# Substitutions in a minibinder against a Brevibacterium helix-turn-helix protein

Target sequence: MTGDDDFLQAFAQRLQRLRRKTGLPQEQVAFRSGLSVSTYSQLERGRMGINIKRLPELAGALDCDIVDLFTDHHIDRSGLTDETPATRAQRLTGRLD

Starting binder, 63 residues: SNDDDDEEILIMIIKQLVKSVKKISSKKKRKKIAENIFRYIPAVINDPKAVKEARRMLIELAQ

Structure prediction before any mutation:
């Protein structure tokens, strides 16, 4: 549970980050990508990988390019994470109970 | 479904990834992305020819 866990965890972190940028809940990304909610949840937890053939739909669901699924956000120099006020308001509807 | 269909889809996706990465001017960023893709592709492909071709295309990104 060493090398594969590192890969899956890194992929899961990118998925989570990309989803947060869209403001979508996991259910909506799963629906848009043709995955069950359970499957998508396990991807974001680093519990499984995804078939490469599904990457186009997953990227589309996350409003990004396939290459973004393999891009670390730390490469950006400014580090500005600008959410629009509308996107921020959408996230508040999914906040903790 | 068919192994041939799966291989064609795989190669098409790899070509799309290579095209996208080539547009990135930062060599450091290209190498990092290529490394992430290298780790992903062999874990999901059991076809040695497809892995070899994908690897060849990705090496060009590290240059």
């Amino acid at each position: 549970m060493t090398g594969d866990d590192d890969f899956l965890q890194a992929f899961a972190q990118r998925l989570q980050r990309l989803r947060r940028k869209t403001g979508l809940p996991q259910e909506q990304v799963a629906f848009r990508s043709g995955l069950s909610v359970s499957t998508y949840s396990q991807l974001e937890r680093g519990r499984m990988g995804i078939n490469i053939k599904r990457l186009p739909e997953l990227a589309g669901a996350l409003d990004c390019d396939i290459v973004d699924l393999f891009t670390d956000h730390h490469i950006d120099r400014s580090g500005l994470t600008d959410e629009t006020p509308a996107t921020r308001a959408q996230r508040l509807t999914g906040r903790l109970d | 479904s068919n192994d041939d269909d799966d291989e064609e889809i795989l190669i098409m996706i790899i070509k799309q990834l290579v095209k996208s990465v080539k547009k990135i001017s930062s060599k450091k960023k290209r190498k990092k992305i290529a490394e992430n893709i290298f780790r992903y592709i062999p874990a999901v492909i059991n076809d040695p020819k497809a892995v070899k071709e994908a690897r060849r295309m990705l090496i060009e990104l590290a240059q």

The site on this helix-turn-helix protein was largely hydrophobic, with charged residues at its edges. The binder's first helix lay against target I52, K53, P56, I66, V67 and F70, while its second reached target F7, I50, V67, F70, T71 and D72. Below, target residues are marked as such, and all others belong to the binder.

All structures and binding effects were computed, not measured, and may be mistaken.

## Trial 1: D to V at position 6, K to G at 29, Y to L at 40

In helix 1, D6 formed a salt bridge with target K53. In helix 2, K29 had no steady partner, while Y40 touched target F7 and F70 and hydrogen-bonded to the target I50 backbone.

Predicted binding was much weaker, and the substitutions were dropped. The variant could not be placed reliably. Valine and leucine cannot make those polar bonds, and glycine can destabilize helices, so any of them could have contributed.

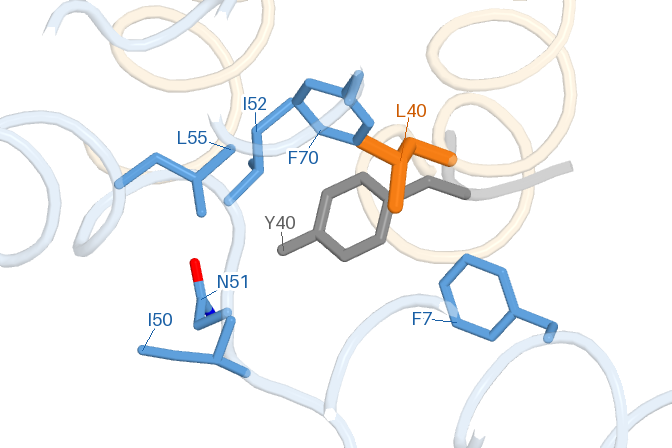
Y to L at position 40, overlaid on the earlier pose, with the old side chain gray, the new orange, and target residues including F7, I50 and F70 blue. Throughout, dashed lines are the polar contacts of just the one model drawn; the text counts only contacts that most of the models share.

## Trial 2: L to W at position 17, R to H at 39

L17 in helix 1 nestled among target I66, V67 and F70, and R39 in helix 2 met target F7. The modelled interaction got weaker, leaving no dependable pose. Tryptophan may have been too bulky, although its effect was not isolated.

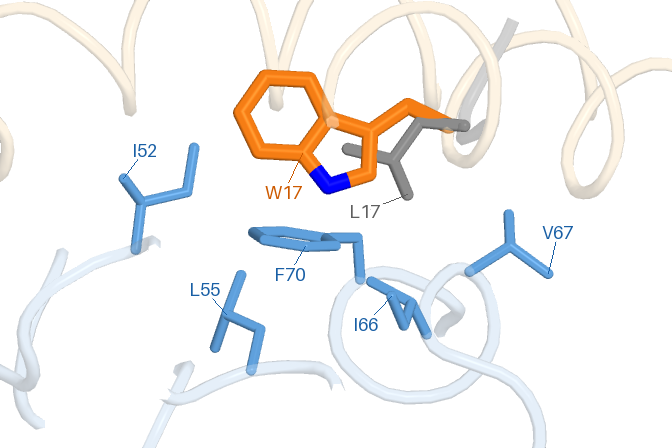
L to W at position 17, overlaid on the earlier pose near target I66, V67 and F70.

## Trial 3: I to T at position 13, N to Q at 36, I to V at 37

I13 in helix 1 touched target I52, K53 and P56. In helix 2, N36 and I37 met target F70, with N36 hydrogen-bonding to its backbone. Predicted binding was reduced, and the binder's placement became uncertain. Changing side-chain lengths around target F70 may have spoiled the fit.

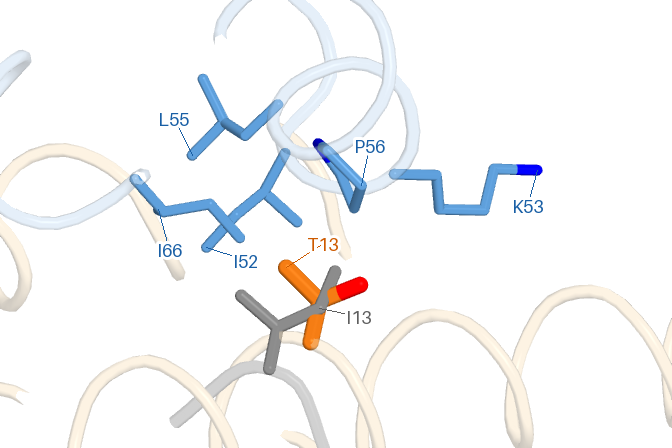
I to T at position 13, near target I52, K53 and P56.

## Trial 4: I to K at position 13

This time I13, lying against target I52, K53 and P56, changed alone. The substitution was predicted to be harmful, so the starting design stood. No reliable pose emerged, but lysine's charge probably suited neither the nonpolar patch nor the positive target K53.

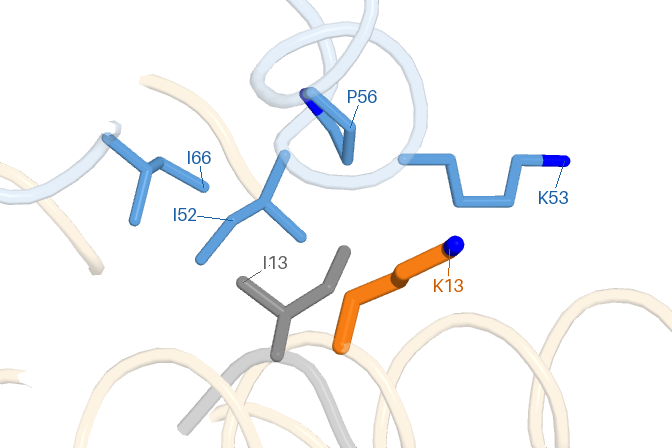
I to K at position 13, near target I52, K53 and P56.

## Trial 5: L to Q at position 10

L10 in helix 1 rested on target I52. The modelled interface improved, and this became the best design so far.

Q10 still touched target I52, but the binder shifted. R39 left target F7, while V44 gained packing and a backbone-to-backbone hydrogen bond with target I52. The benefit may therefore have come indirectly, through repositioning.

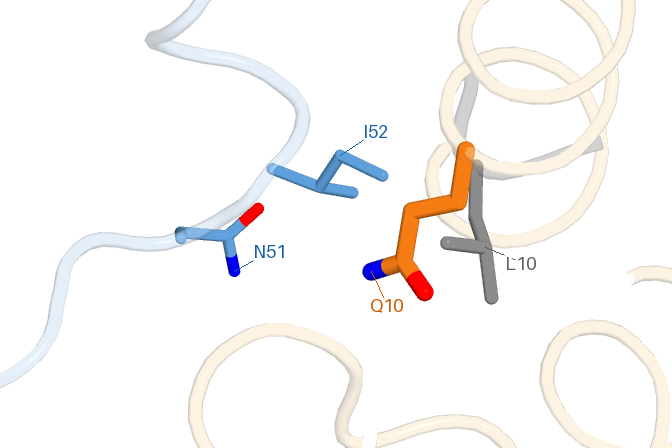
L to Q at position 10, beside target N51 and I52.

## Trial 6: L to A at position 61

L61 in helix 3 had no lasting target contact. Predicted binding was essentially unchanged, and the substitution was not kept. A61 also stayed off the interface, although V44 lost its backbone bond to target I52.

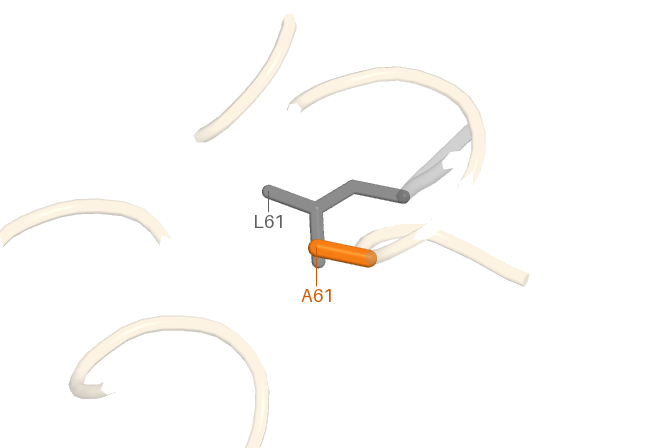
L to A at position 61, with no target residue nearby.

## Trial 7: I to T at position 13, A to I at 43, V to M at 44

I13 contacted target I52, K53 and P56. At the end of helix 2, A43 touched target F7, and V44 met target I50, N51 and I52. Predicted binding was much stronger, and all three substitutions were carried forward.

T13 retained target I52 and P56, and I43 reached target L8 and G49. M44 extended to target F70 while keeping the backbone bond. Elsewhere, R39 regained target F7 and S20 hydrogen-bonded to target D65. The larger side chains at 43 and 44 plausibly filled the hydrophobic surface better, but no substitution was tested separately.

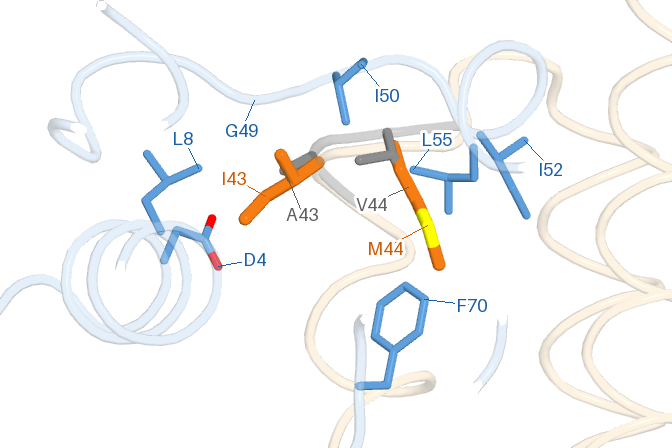
V to M at position 44 and A to I at 43, near target L8, G49, I52 and F70.

## Trial 8: I to W at position 45

I45, in the loop after helix 2, leaned on target I52. The modelled interface deteriorated sharply. W45 kept that contact, but M44 lost its packing against target I52, and I43 left target G49. The large ring probably disturbed its neighbours.

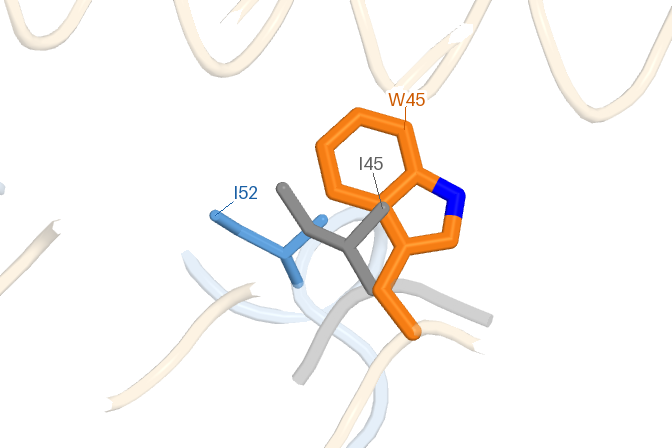
I to W at position 45, beside target I52.

## Trial 9: K to E at position 32, L to A at 61

K32 in helix 2 now only grazed target D72, and L61 remained outside the interface. The modelled interaction got stronger, and both substitutions were kept.

Despite the nearby negative charge of target D72, E32 hydrogen-bonded to target H74 and lay against target I75. T13 and M44 gained target L55, while S20 lost its bond to target D65 and I33 left target V67. Since A61 alone had been neutral earlier, E32 was the likelier cause.

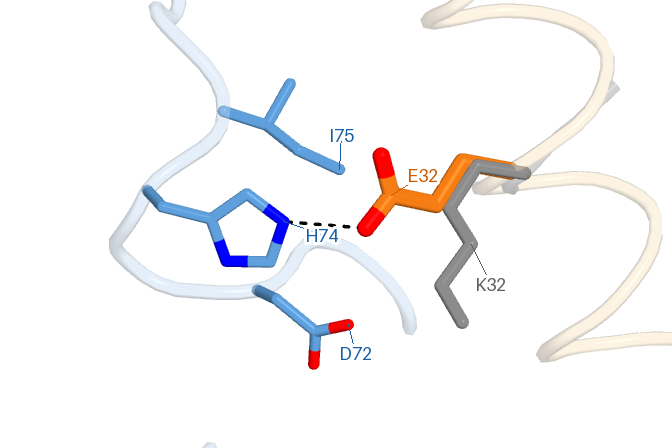
K to E at position 32 near target D72, H74 and I75, with the old binder overlaid on the new pose.

## Trial 10: K to L at position 29, E to A at 53

K29 now touched target I75, whereas E53 in helix 3 had no regular target partner. Predicted binding was greatly reduced.

L29 met target H73 and I75, but the binder moved. T13 lost target L55, I14 lost target I52, and N36 lost a hydrogen bond to target D72. These losses may have outweighed the added packing.

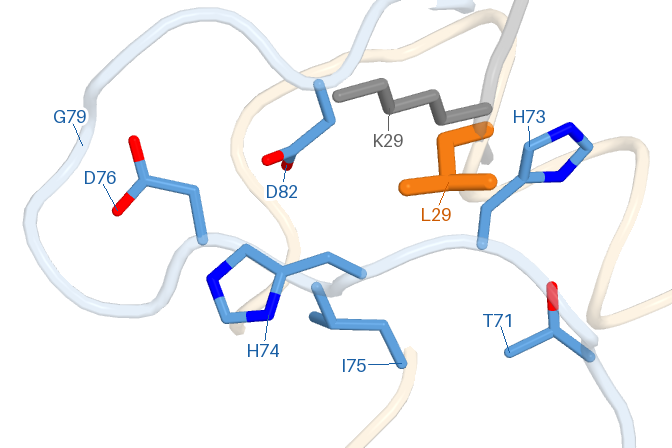
K to L at position 29, near target H73 and I75.

## Trial 11: K to L at position 29

K29, resting on target I75, was next replaced alone. Predicted binding was weaker than for the best design so far. L29 kept the contact, yet the losses at I14 and N36 recurred, suggesting that lysine helped seat the binder. The steeper fall in trial 10 implied additional harm from A53, which had no direct contact to explain it.

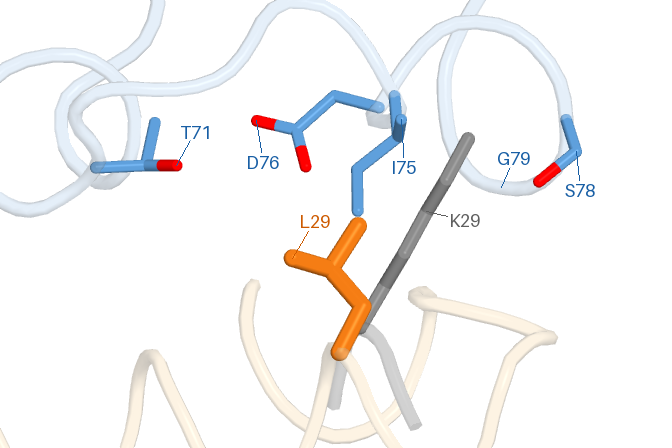
K to L at position 29, near target I75 and D76.

## Trial 12: N to P at position 2, I to L at 11, S to P at 25

N2 near the terminus and I11 in helix 1 had no steady target contacts. S25, in the loop after helix 1, hydrogen-bonded to the target G79 backbone.

The combination was predicted to be harmful. None of the new residues engaged the target, and T13 and I14 lost target L55 and I52, respectively. Proline's inability to donate a hydrogen bond at position 25 was one plausible cause.

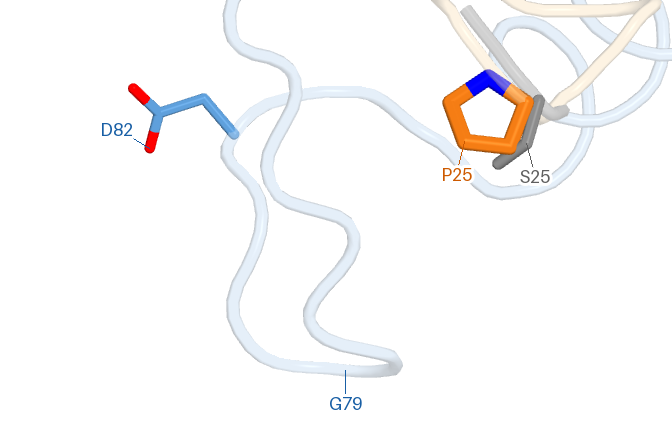
S to P at position 25, near target G79 and D82.

## Trial 13: M to F at position 12

M12 in helix 1 made no persistent target contact. The substitution was predicted to be harmless but was not retained. F12 likewise found no partner, and Q16 lost contact with target I66 at little apparent cost.

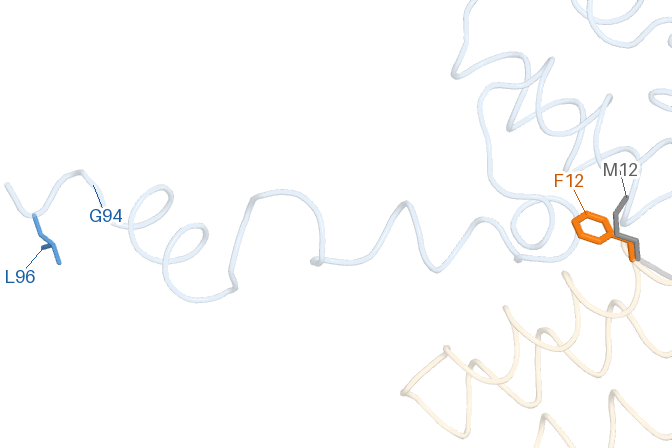
M to F at position 12, with target G94 and L96.

## Trial 14: Q to A at position 63

Q63, the binder's terminal residue, lay outside the interface. Predicted binding stayed about the same, presumably because alanine did not reach the target either. Q63 was kept.

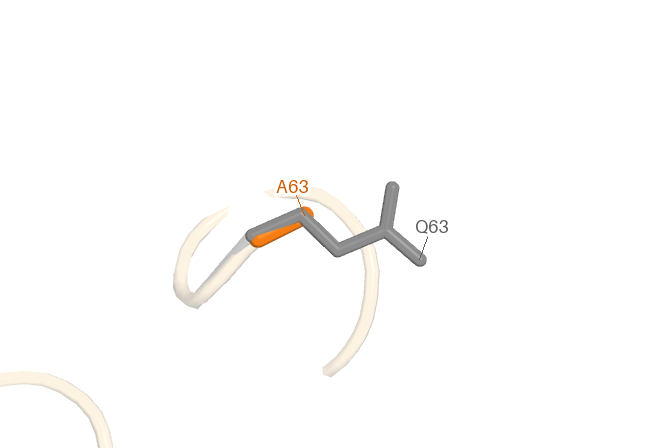
Q to A at position 63, with no target residue nearby.

## Trial 15: D to R at position 5, I to T at 45

D5 in helix 1 had no stable target partner, while I45 touched target I52. The modelled interaction got much weaker.

R5 found no partner, and T45 scarcely reached target I52. The binder shifted, separating R39, Y40 and I43 from target F7, F11 and L8, respectively. Small, polar threonine may have loosened this end, although the charge reversal could also have mattered.

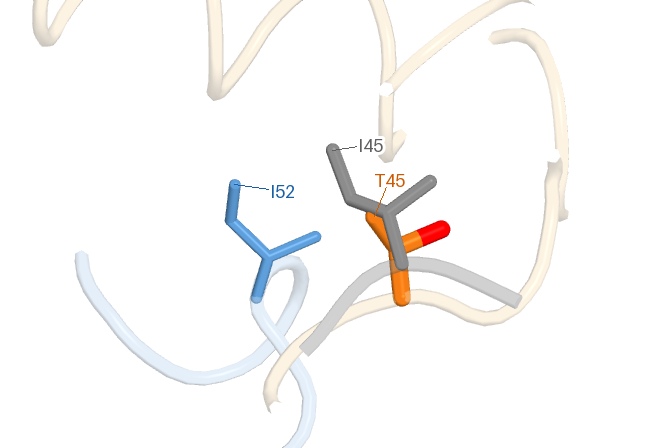
I to T at position 45 beside target I52, with the old binder overlaid on the new pose.

## Trial 16: L to I at position 17, R to Q at 39, Y to K at 40

L17 touched target I66 and F70, and R39 met target F7. Y40 sat among target F7, L8, F11 and F70 and bonded to the target I50 backbone. The modelled interface deteriorated severely.

In a shifted pose, I17 kept its partners and added target I52, but Q39 disengaged and K40 retained only target F7. Losing tyrosine's ring and hydroxyl was a likely cause, consistent with trial 1, though neither trial isolated it.

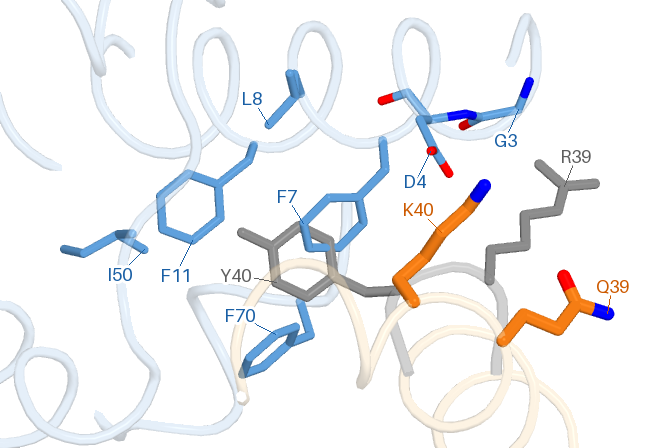
Y to K at position 40 and R to Q at 39, near target F7, F11, I50 and F70.

## Trial 17: D to N at position 5, Q to W at 16, I to T at 24

D5 lay off the interface, Q16 in helix 1 touched target I66, and loop residue I24 met target L80. Predicted binding was about unchanged, and the variant was set aside. W16 added target P56, while N5 and T24 had no steady partners, so gain and loss may have cancelled.

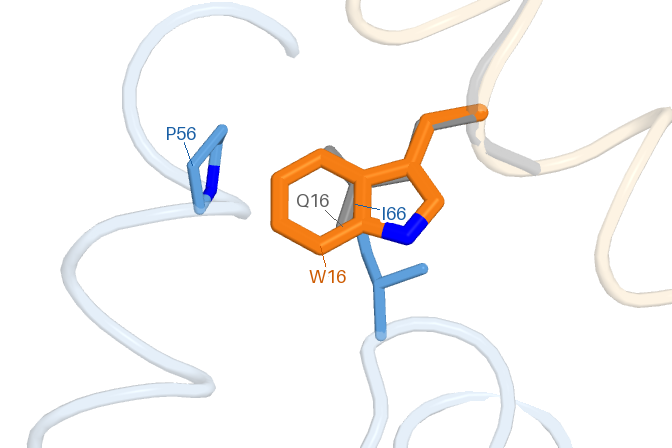
Q to W at position 16 near target P56 and I66, with the old binder overlaid on the new pose.

## Trial 18: K to I at position 29, E to Y at 32

K29 and E32 both touched target I75, and E32 hydrogen-bonded to target H74. The pair was predicted to be harmful.

Both new residues kept target I75, but Y32 bonded to target D72 instead of H74. I43 left target L8, and I14 and N36 suffered the same losses as with L29. Removing lysine may thus have mattered as much as adding tyrosine.

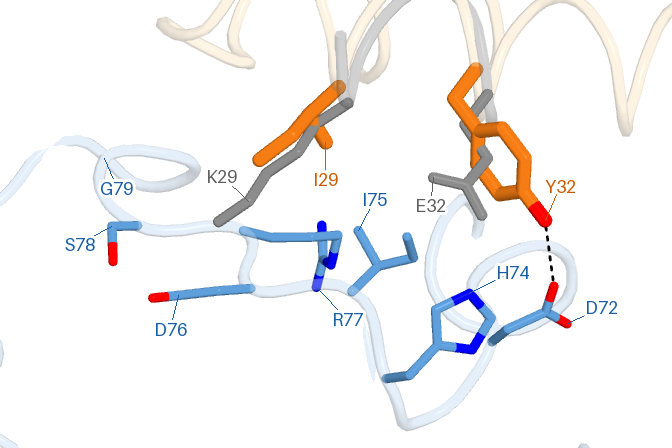
E to Y at position 32 and K to I at 29, near target D72, H74 and I75.

## The final design and what the target favored

The best design came from trial 9 and carried Q10, T13, E32, I43, M44 and A61. Its interface was modelled with confidence, and its predicted binding was much stronger than the starting design's.

Final sequence: SNDDDDEEIQIMTIKQLVKSVKKISSKKKRKEIAENIFRYIPIMINDPKAVKEARRMLIEAAQ

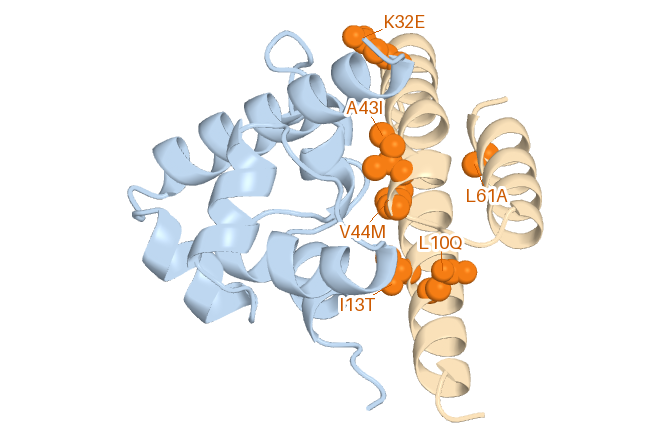
The final complex, with the target pale blue, the binder pale orange and substituted side chains as orange spheres.

The predictions favored a hydrophobic centre: L17 against target I66 and F70, Y40 among target F7, L8, F11 and F70, I43 beside target L8, and M44 and I45 on target I52. Hydrogen bonds from N36, Y40 and M44 to the target backbone accompanied this packing. Uncharged Q10 and T13 fitted beside target I52.

At the edges, the favored design used polar side chains: D6 opposite target K53, S25 at target G79, K29 along target I75 and E32 at target H74. Several of these preferences rested on combined substitutions.

The predictions argued against lysine at 13, branched hydrophobic residues at 29 and tryptophan at 45. Less directly, they disfavored replacing Y40 or introducing tryptophan at 17, proline at 25 or threonine at 45.